The target was a bacterial ureidoglycolate hydrolase.

Target sequence: MNIYLFLKKGEAKGVLCKSIKVKPLNEDNFKLYGQLIKKPERSPDAEVDTHNWWNNVANLPAEDSIGVGILQVKHRDFTVTKLEQHSRTAEMLVSLKGNSILVVGKESLDNRRIERMEAFYLNSNQIIILNVDILHFVPFPLEDEAIYAVVFRSKTPDDDLEFIEFKEDINLVL

Starting nanobody, numbered sequentially along the chain: QVQLQESGGGLVQAGGSLRLSCAASGNTAGIHIMGWYRQAPGKEREFVAAIDSDGRTAYADSVKGRFTISRDNAKNTVYLQMNSLKPEDTAVYYCASNRRTYWGQGTQVTVSS

Predicted complex (target, then binder):
Amino acid sequence: MNIYLFLKKGEAKGVLCKSIKVKPLNEDNFKLYGQLIKKPERSPDAEVDTHNWWNNVANLPAEDSIGVGILQVKHRDFTVTKLEQHSRTAEMLVSLKGNSILVVGKESLDNRRIERMEAFYLNSNQIIILNVDILHFVPFPLEDEAIYAVVFRSKTPDDDLEFIEFKEDINLVL
Amino acid sequence: QVQLQESGGGLVQAGGSLRLSCAASGNTAGIHIMGWYRQAPGKEREFVAAIDSDGRTAYADSVKGRFTISRDNAKNTVYLQMNSLKPEDTAVYYCASNRRTYWGQGTQVTVSS
């Protein structure tokens, strides 16, 4: 279900929707935003008694060196106050602990509106890649906290962060 | 790290057509959105059209129905087919990528009456 929201910088009348229902994440419903990484259904590229290996299950595009950060997120109200995006950087999240709600969105191609905004459960065993330009924010833990390895271009925090702040908060509904 | 090169501009009579090309080179692995903006003398640069890697398109109201954007992902190239050109389409046309992070140098389009 897509929810269209007027951008803070746009002079739009009225607020059409104030809440987003959280839904299960799968390959089909996430593919507009990125990749859900899972064990492939195809045969392993290498198979021996102790392990199976699948090469290149996903690719993280990057211009420069890749860095790994640790993101520790504490539980908070399920209220979206802002989103961020990266114009040059795809972002991989590797769950290390906890379950969360992930909010994502896409801007219109002229950058004047949020065209889609959805929320998904992000389970503790899942790995995702967010595509370049995807609106997102730090996950909302369902428990006391969640911990992620964040893998992306090393300089992204310094030179590739853009924020959109909402005039009115958006609630995530379980 | 990404270079954008426009081509195909020129002089055309009103009612005519032109096709612009924009080729991306360099570290293009992360390019998802490519598009066109234009700037007439004394005016601000304005959005014309964009296309993403999934083929989704958007157009400014002033060009809908006359301009068509397309993309060749294998060549990292986008095209702008401009039909039924009007004198008010006269501008420098700029290619841009990834939410205007990278810009080409521009190509002049002049539509004579």

All structures and outcomes here were computed from models of the binding interface, and none was measured.

The first step put asparagine in place of the binder's His32 and glycine in place of Arg100. Predicted binding strength for this variant seemed about level with the parent, so neither substitution was kept. In CDR1, His32 had only grazed the target's Lys106 and Val132, and asparagine was similarly distant from Val132 and Asp133. In CDR3, Arg100 had brushed the target's Asn111, while glycine made no lasting contact. The neighboring Arg99 gained a hydrogen bond to Asn111 and traded packing on Asp133 for a salt bridge. Neither original side chain appeared to contribute much in this design.

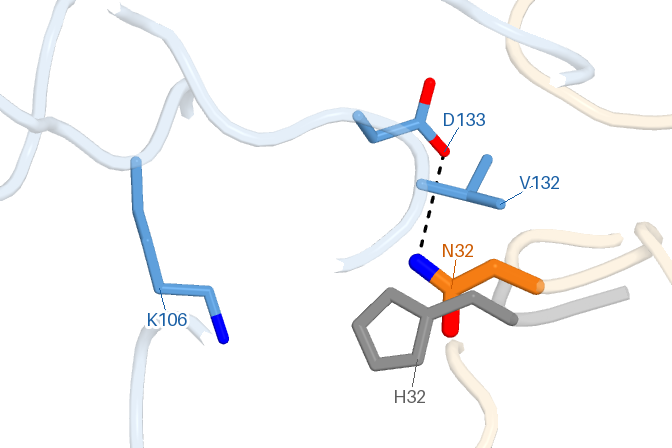
Asparagine (orange) in place of the binder's His32 (gray), with the target's Lys106, Val132 and Asp133 in blue. These views use one predicted model apiece and draw its polar contacts as dashes; the text goes by what most predictions agree on, which may be fewer bonds.

Next came tryptophan in place of Ile51, in CDR2. This probably left the binder holding the target more tightly, according to the model, and the variant became the parent. Both side chains had only marginal contact with the target's Leu109, so direct contact did not explain the gain. Elsewhere, the binder's His32 settled against the target's Val132, and its Asp54 formed a salt bridge with Lys106. The bulky ring may have helped by repositioning the loops around it.

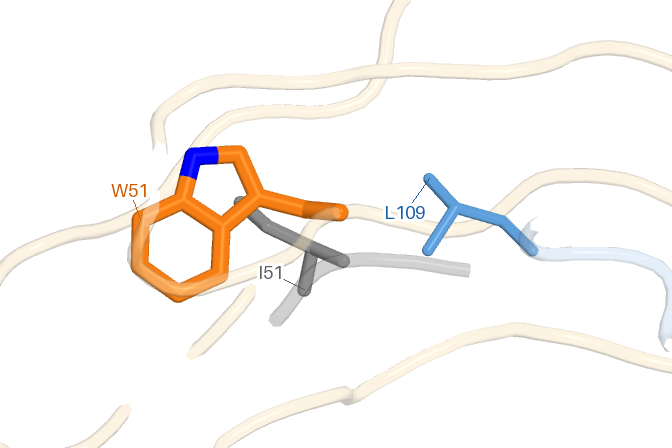
Tryptophan in place of the binder's Ile51, shown with the target's Leu109.

Valine in place of Ile33 was then combined with alanine in place of Arg99. The predicted interaction with the target suffered, and the parent stayed. In CDR1, valine still rested on the target's Leu109, as isoleucine had. The change in CDR3 was more drastic. Arg99 had hydrogen-bonded to the target's Gln85, packed against Gln85, Asn111 and Asp133, and formed salt bridges with Glu107 and Glu162. Alanine scarcely reached Asn111 and Asp133, although the binder's Arg100 moved against Asn111. Emptying this site was a plausible cause, but the substitutions were not tested separately.

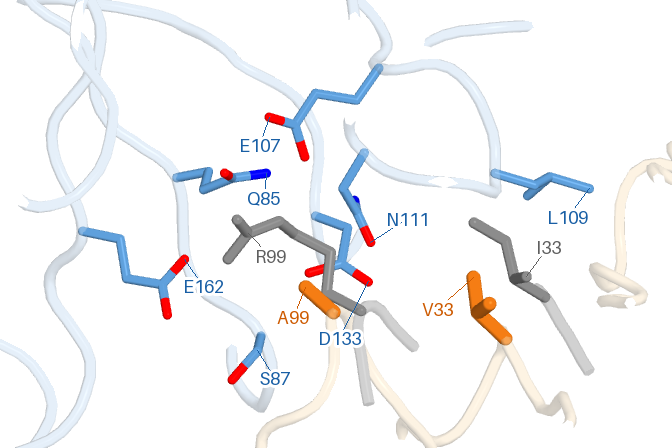
Alanine in place of the binder's Arg99 and valine in place of Ile33, with target residues including Gln85, Glu107, Leu109 and Glu162.

With histidine in place of Arg56, in CDR2, computed binding strength seemed lower than for the parent, and the substitution was dropped. Despite lying near the target's positively charged Lys106, arginine had formed a salt bridge with Glu115, hydrogen-bonded to the backbone of Glu107 and lain against Leu109. Histidine retained only a faint touch on Leu109, while the binder's Asn98 gained packing on Val132. Shorter and usually uncharged, histidine presumably could not stand in for arginine's long, charged arm.

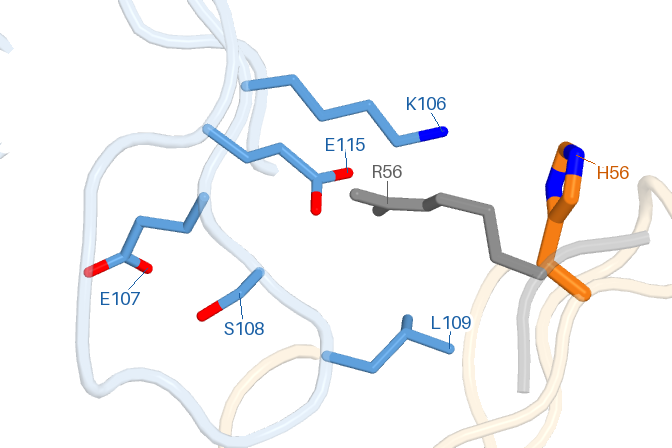
Histidine in place of the binder's Arg56, with the target's Lys106, Glu107, Leu109 and Glu115.

The following step tried serine in place of Ala50, also in CDR2. The binder was predicted to hold the target less tightly, so alanine remained. Its methyl group had packed against the target's Leu109, whereas serine hardly met that residue. A hydroxyl is costly to bury without a hydrogen-bonding partner, which may be why so small a change mattered beside a leucine.

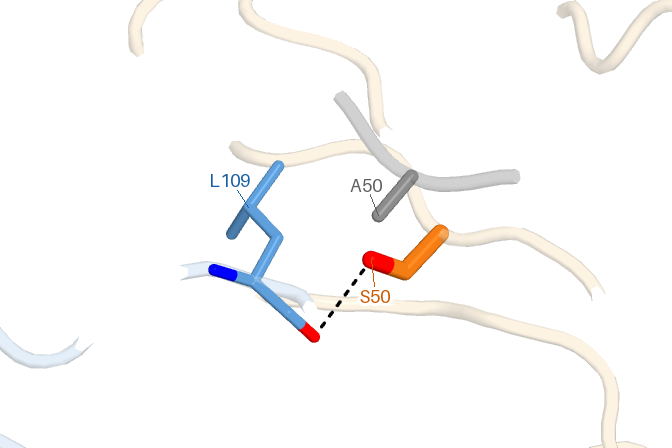
Serine in place of the binder's Ala50, shown with the target's Leu109.

Arginine was then introduced in place of both Asn27 in CDR1 and Tyr102 in CDR3. The modelled interaction suffered, and both were discarded. Asn27 had hydrogen-bonded to the backbone of the target's Ala62, while Arg27 bonded to the backbone of Glu63 and packed against that residue. At position 102, tyrosine's hydrogen bond to Glu63 gave way to a salt bridge, but the new arginine also pressed against the target's Arg88. The binder's Asn98 again picked up packing on Val132. Repulsion from Arg88 may have outweighed the salt bridge, though either substitution could have been responsible.

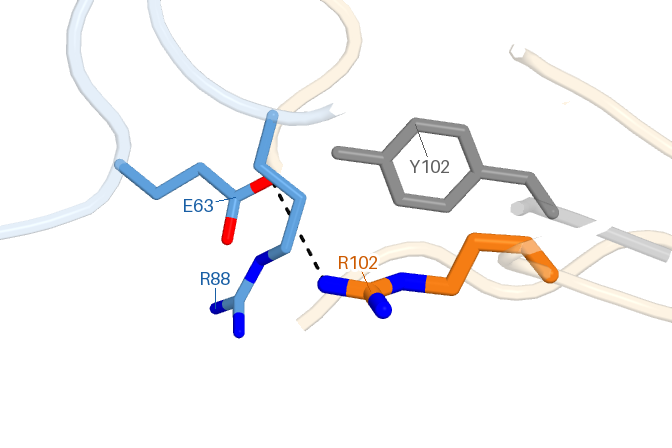
Arginine in place of the binder's Tyr102, with the target's Glu63 and Arg88.

Another paired step put isoleucine in place of Gly30 in CDR1 and in place of Thr57 in CDR2. Predicted binding strength seemed higher than for the parent, and both substitutions were carried forward. Glycine had only skimmed the target's Pro61 and Val132, whereas Ile30 packed on Pro61 and Glu63. Position 57 stayed at the fringe of Leu109 with either side chain. A hydrophobic group covering the proline ring and the carbon stem of the glutamate offered the more visible explanation, but the credit belonged to the pair.

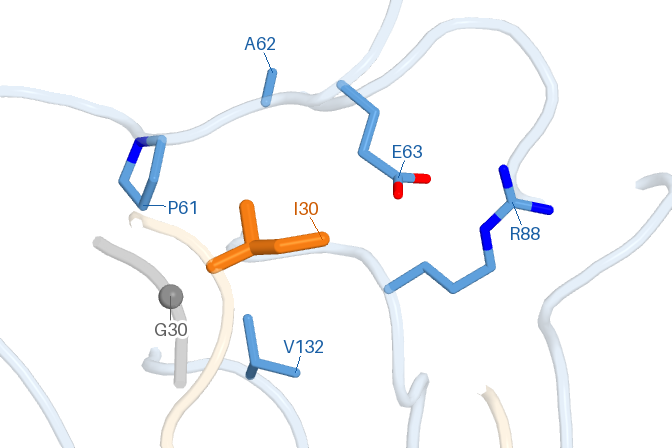
Isoleucine in place of the binder's Gly30, with the target's Pro61, Ala62, Glu63, Arg88 and Val132.

Phenylalanine in place of Trp51 probably left the binder holding the target about as tightly, by the prediction, and tryptophan was retained. Neither ring did more than graze the target's Leu109. Farther away, the binder's Tyr102 gained a hydrogen bond to Arg88. Together with the earlier result for isoleucine, this suggested that an aromatic ring suited position 51 and that tryptophan's extra bulk was unnecessary.

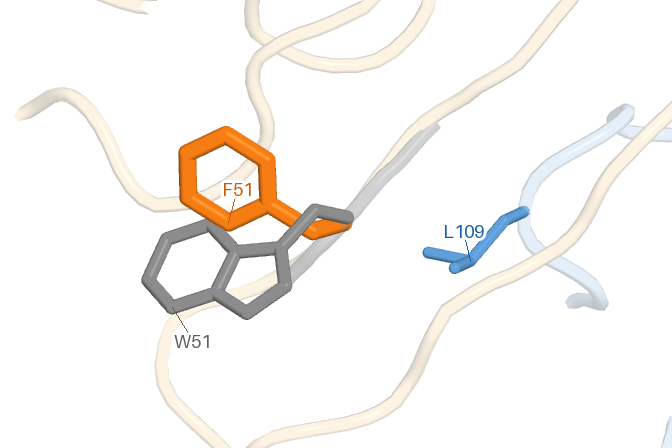
Phenylalanine in place of the binder's Trp51, shown with the target's Leu109.

In CDR3, serine in place of Asn98 was paired with glutamine in place of Arg99. The computed interaction suffered, and the parent was unchanged. Asn98 had hydrogen-bonded to the backbone of the target's Ser87, while the shorter serine made only glancing contact with Ser87, Val132 and Asp133. Glutamine hydrogen-bonded to Glu107 and Asn111 and still lay against Asp133, but it gave up arginine's salt bridges to Glu107 and Glu162 and its packing on Gln85 and Glu107. The losses at either position, or both, could have accounted for the decline.

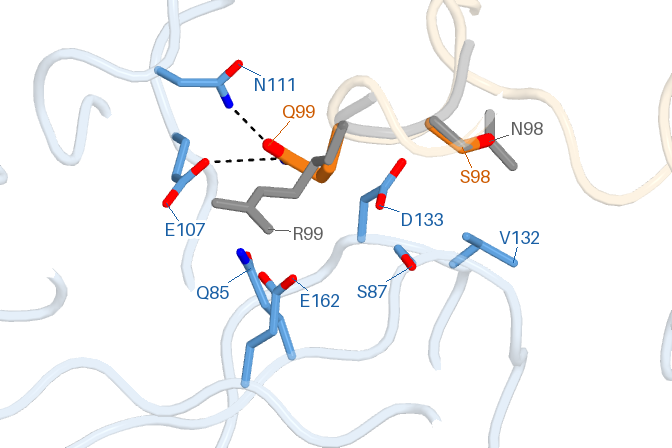
Glutamine in place of the binder's Arg99 and serine in place of Asn98, with target residues including Ser87, Glu107, Asn111 and Glu162.

For serine in place of Ala58, in CDR2, predicted binding strength seemed roughly level with the parent, and alanine stayed. Both residues packed on the target's Leu109, and the binder's Tyr102 gained a hydrogen bond to Arg88. The same exchange had loosened the contact with this leucine at position 50. Position 58 perhaps left more room for a hydroxyl to face water.

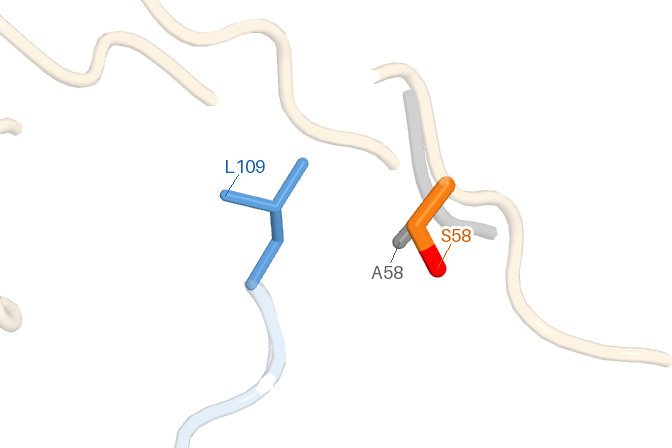
Serine in place of the binder's Ala58, shown with the target's Leu109.

Tyrosine in place of Asn98 was predicted to leave the binder holding the target far less tightly, and it was not kept. The ring lay against the target's Ser87, but asparagine's hydrogen bond to that residue's backbone was gone. Because this substitution came alone, it showed that position 98 was sensitive in its own right. The site appeared to call for a compact polar group, with aromatic packing a poor replacement.

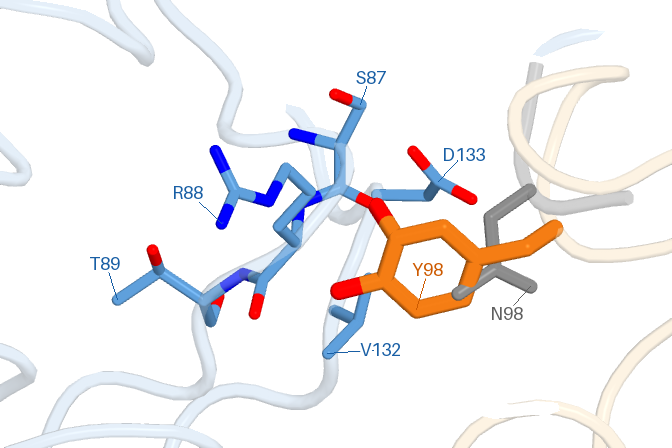
Tyrosine in place of the binder's Asn98, with the target's Ser87, Arg88, Thr89, Val132 and Asp133.

One position along came tyrosine in place of Arg99. The predicted interaction benefited, and this variant became the parent. Arginine's salt bridges with the target's Glu107 and Glu162 disappeared, as did its packing on Gln85 and Glu107. Tyrosine instead hydrogen-bonded to the backbone of Glu107 and packed on Leu109, Asn111 and Asp133. Elsewhere, the binder's Asn27 gained a hydrogen bond to the backbone of Glu63, Ile30 met Arg88, and Arg56 packed on Lys106. Positive charge was evidently dispensable at position 99. A broad ring with a polar tip seemed to fill the site in a way that alanine and glutamine had not.

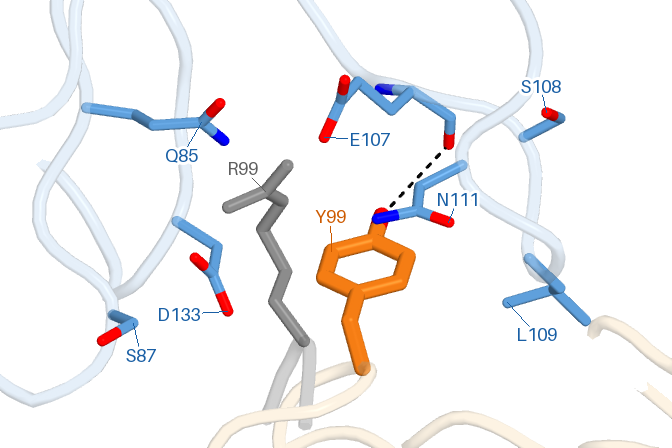
Tyrosine in place of the binder's Arg99, with target residues including Glu107, Leu109, Asn111 and Asp133.

Tryptophan in place of Asn98 was then tried with arginine in place of Tyr99. Computed binding strength seemed far lower than for the parent, and neither was adopted. Tryptophan lost the hydrogen bond to the backbone of the target's Ser87 and lay across Glu107, Leu109, Asn111 and Asp133, much of the surface Tyr99 had covered. Arginine recovered its salt bridges with Glu107 and Glu162, hydrogen-bonded to Gln85, and packed on Gln85 and Ser87. In CDR1, Asn27 and His32 lost hydrogen bonds to the backbone of Glu63 and Val132 respectively, and Ile30 left Pro61. Undoing the tyrosine likely explained part of the drop, and a second bulky residue at position 98 may have unsettled the wider interface.

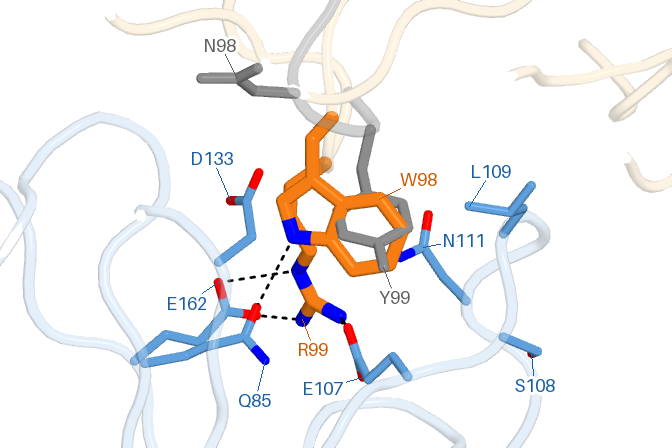
Tryptophan in place of the binder's Asn98 and arginine in place of Tyr99, with target residues including Gln85, Glu107, Leu109 and Asp133.

Back in CDR2, tyrosine in place of Arg56 probably left the binder holding the target much less tightly, the model indicated, so arginine remained. The salt bridge to the target's Glu115, the hydrogen bond to the backbone of Glu107 and the packing on Lys106 and Leu109 all vanished, leaving the ring just within reach of Leu32 and Leu109. The binder's Ala50 also came away from Leu109. A new salt bridge from its Asp52 to Lys106 and packing of Tyr99 on Glu107 did not compensate. Like histidine, this rigid ring seemed unable to follow arginine's path.

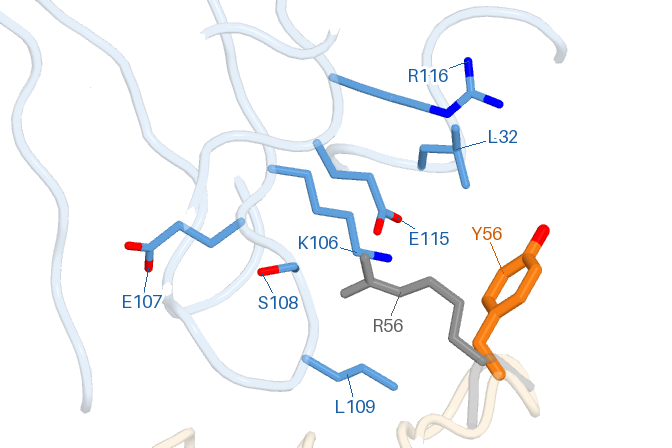
Tyrosine in place of the binder's Arg56, with target residues including Leu32, Lys106, Glu107, Leu109 and Glu115.

With lysine in place of Arg56, the predicted interaction suffered, and the parent stood. Lysine preserved the salt bridge with the target's Glu115 and the packing on Leu109, but it lost the hydrogen bond to the backbone of Glu107 and the contact with Lys106. The binder's Tyr99 gained packing on Glu107, while Ile30 slipped off Glu63, Ala50 left Leu109, and His32 lost its bond to the backbone of Val132. Charge alone appeared insufficient. Arginine's branched guanidinium group could engage a carboxylate and the backbone together, which none of its replacements managed.

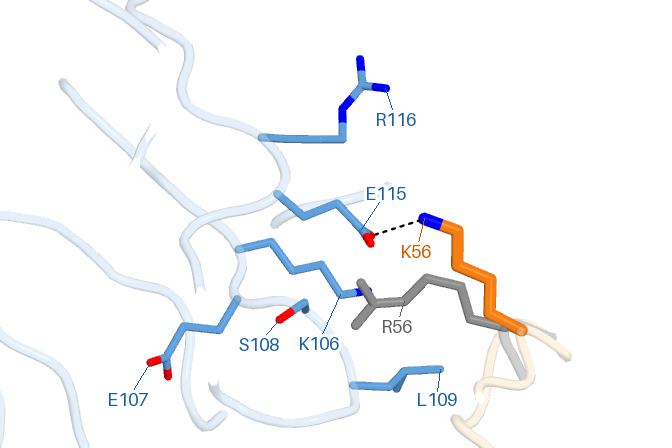
Lysine in place of the binder's Arg56, with target residues including Lys106, Glu107, Leu109 and Glu115.

The best design overall carried isoleucine in place of Gly30 and Thr57, tryptophan in place of Ile51, and tyrosine in place of Arg99. It was predicted to bind far better than the starting nanobody, with moderate confidence in the modelled interface.

Final sequence: QVQLQESGGGLVQAGGSLRLSCAASGNTAIIHIMGWYRQAPGKEREFVAAWDSDGRIAYADSVKGRFTISRDNAKNTVYLQMNSLKPEDTAVYYCASNYRTYWGQGTQVTVSS

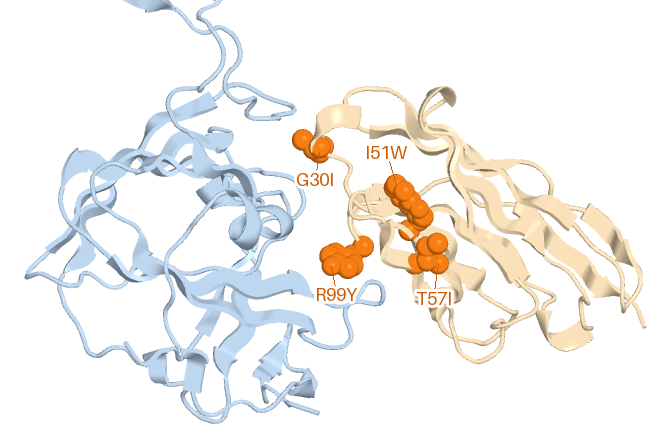
The whole final complex, with the target in pale blue, the binder in pale orange and the side chains that differ from the start as orange spheres.

The predictions favored a binder that surrounded the target's Leu109, using Ile33, Phe47, Ala50, Asp52, Arg56, Ala58 and Tyr99. Position 50 preferred alanine to serine, while position 58 accepted either. Position 51 did better with an aromatic ring, apparently indirectly. Position 56 wanted arginine, reaching both Glu115 and the backbone of Glu107. In CDR3, the models favored a compact asparagine at 98 for the backbone of Ser87, and tyrosine at 99 to cover Leu109, Asn111 and Asp133 while bonding to the backbone of Glu107.

Around the target's Pro61, Glu63 and Arg88, the preferred design offered hydrophobic Ile30, adopted together with Ile57, and neutral hydrogen-bonding residues at 27, 101 and 102. Its His32 engaged Val132 and Asp133, and its Asp54 paired with Lys106. The predictions argued against bulky rings at 98, against histidine, tyrosine or lysine at 56 and, less conclusively because those substitutions came in pairs, against shrinking position 99 or placing a positive charge beside the target's Arg88.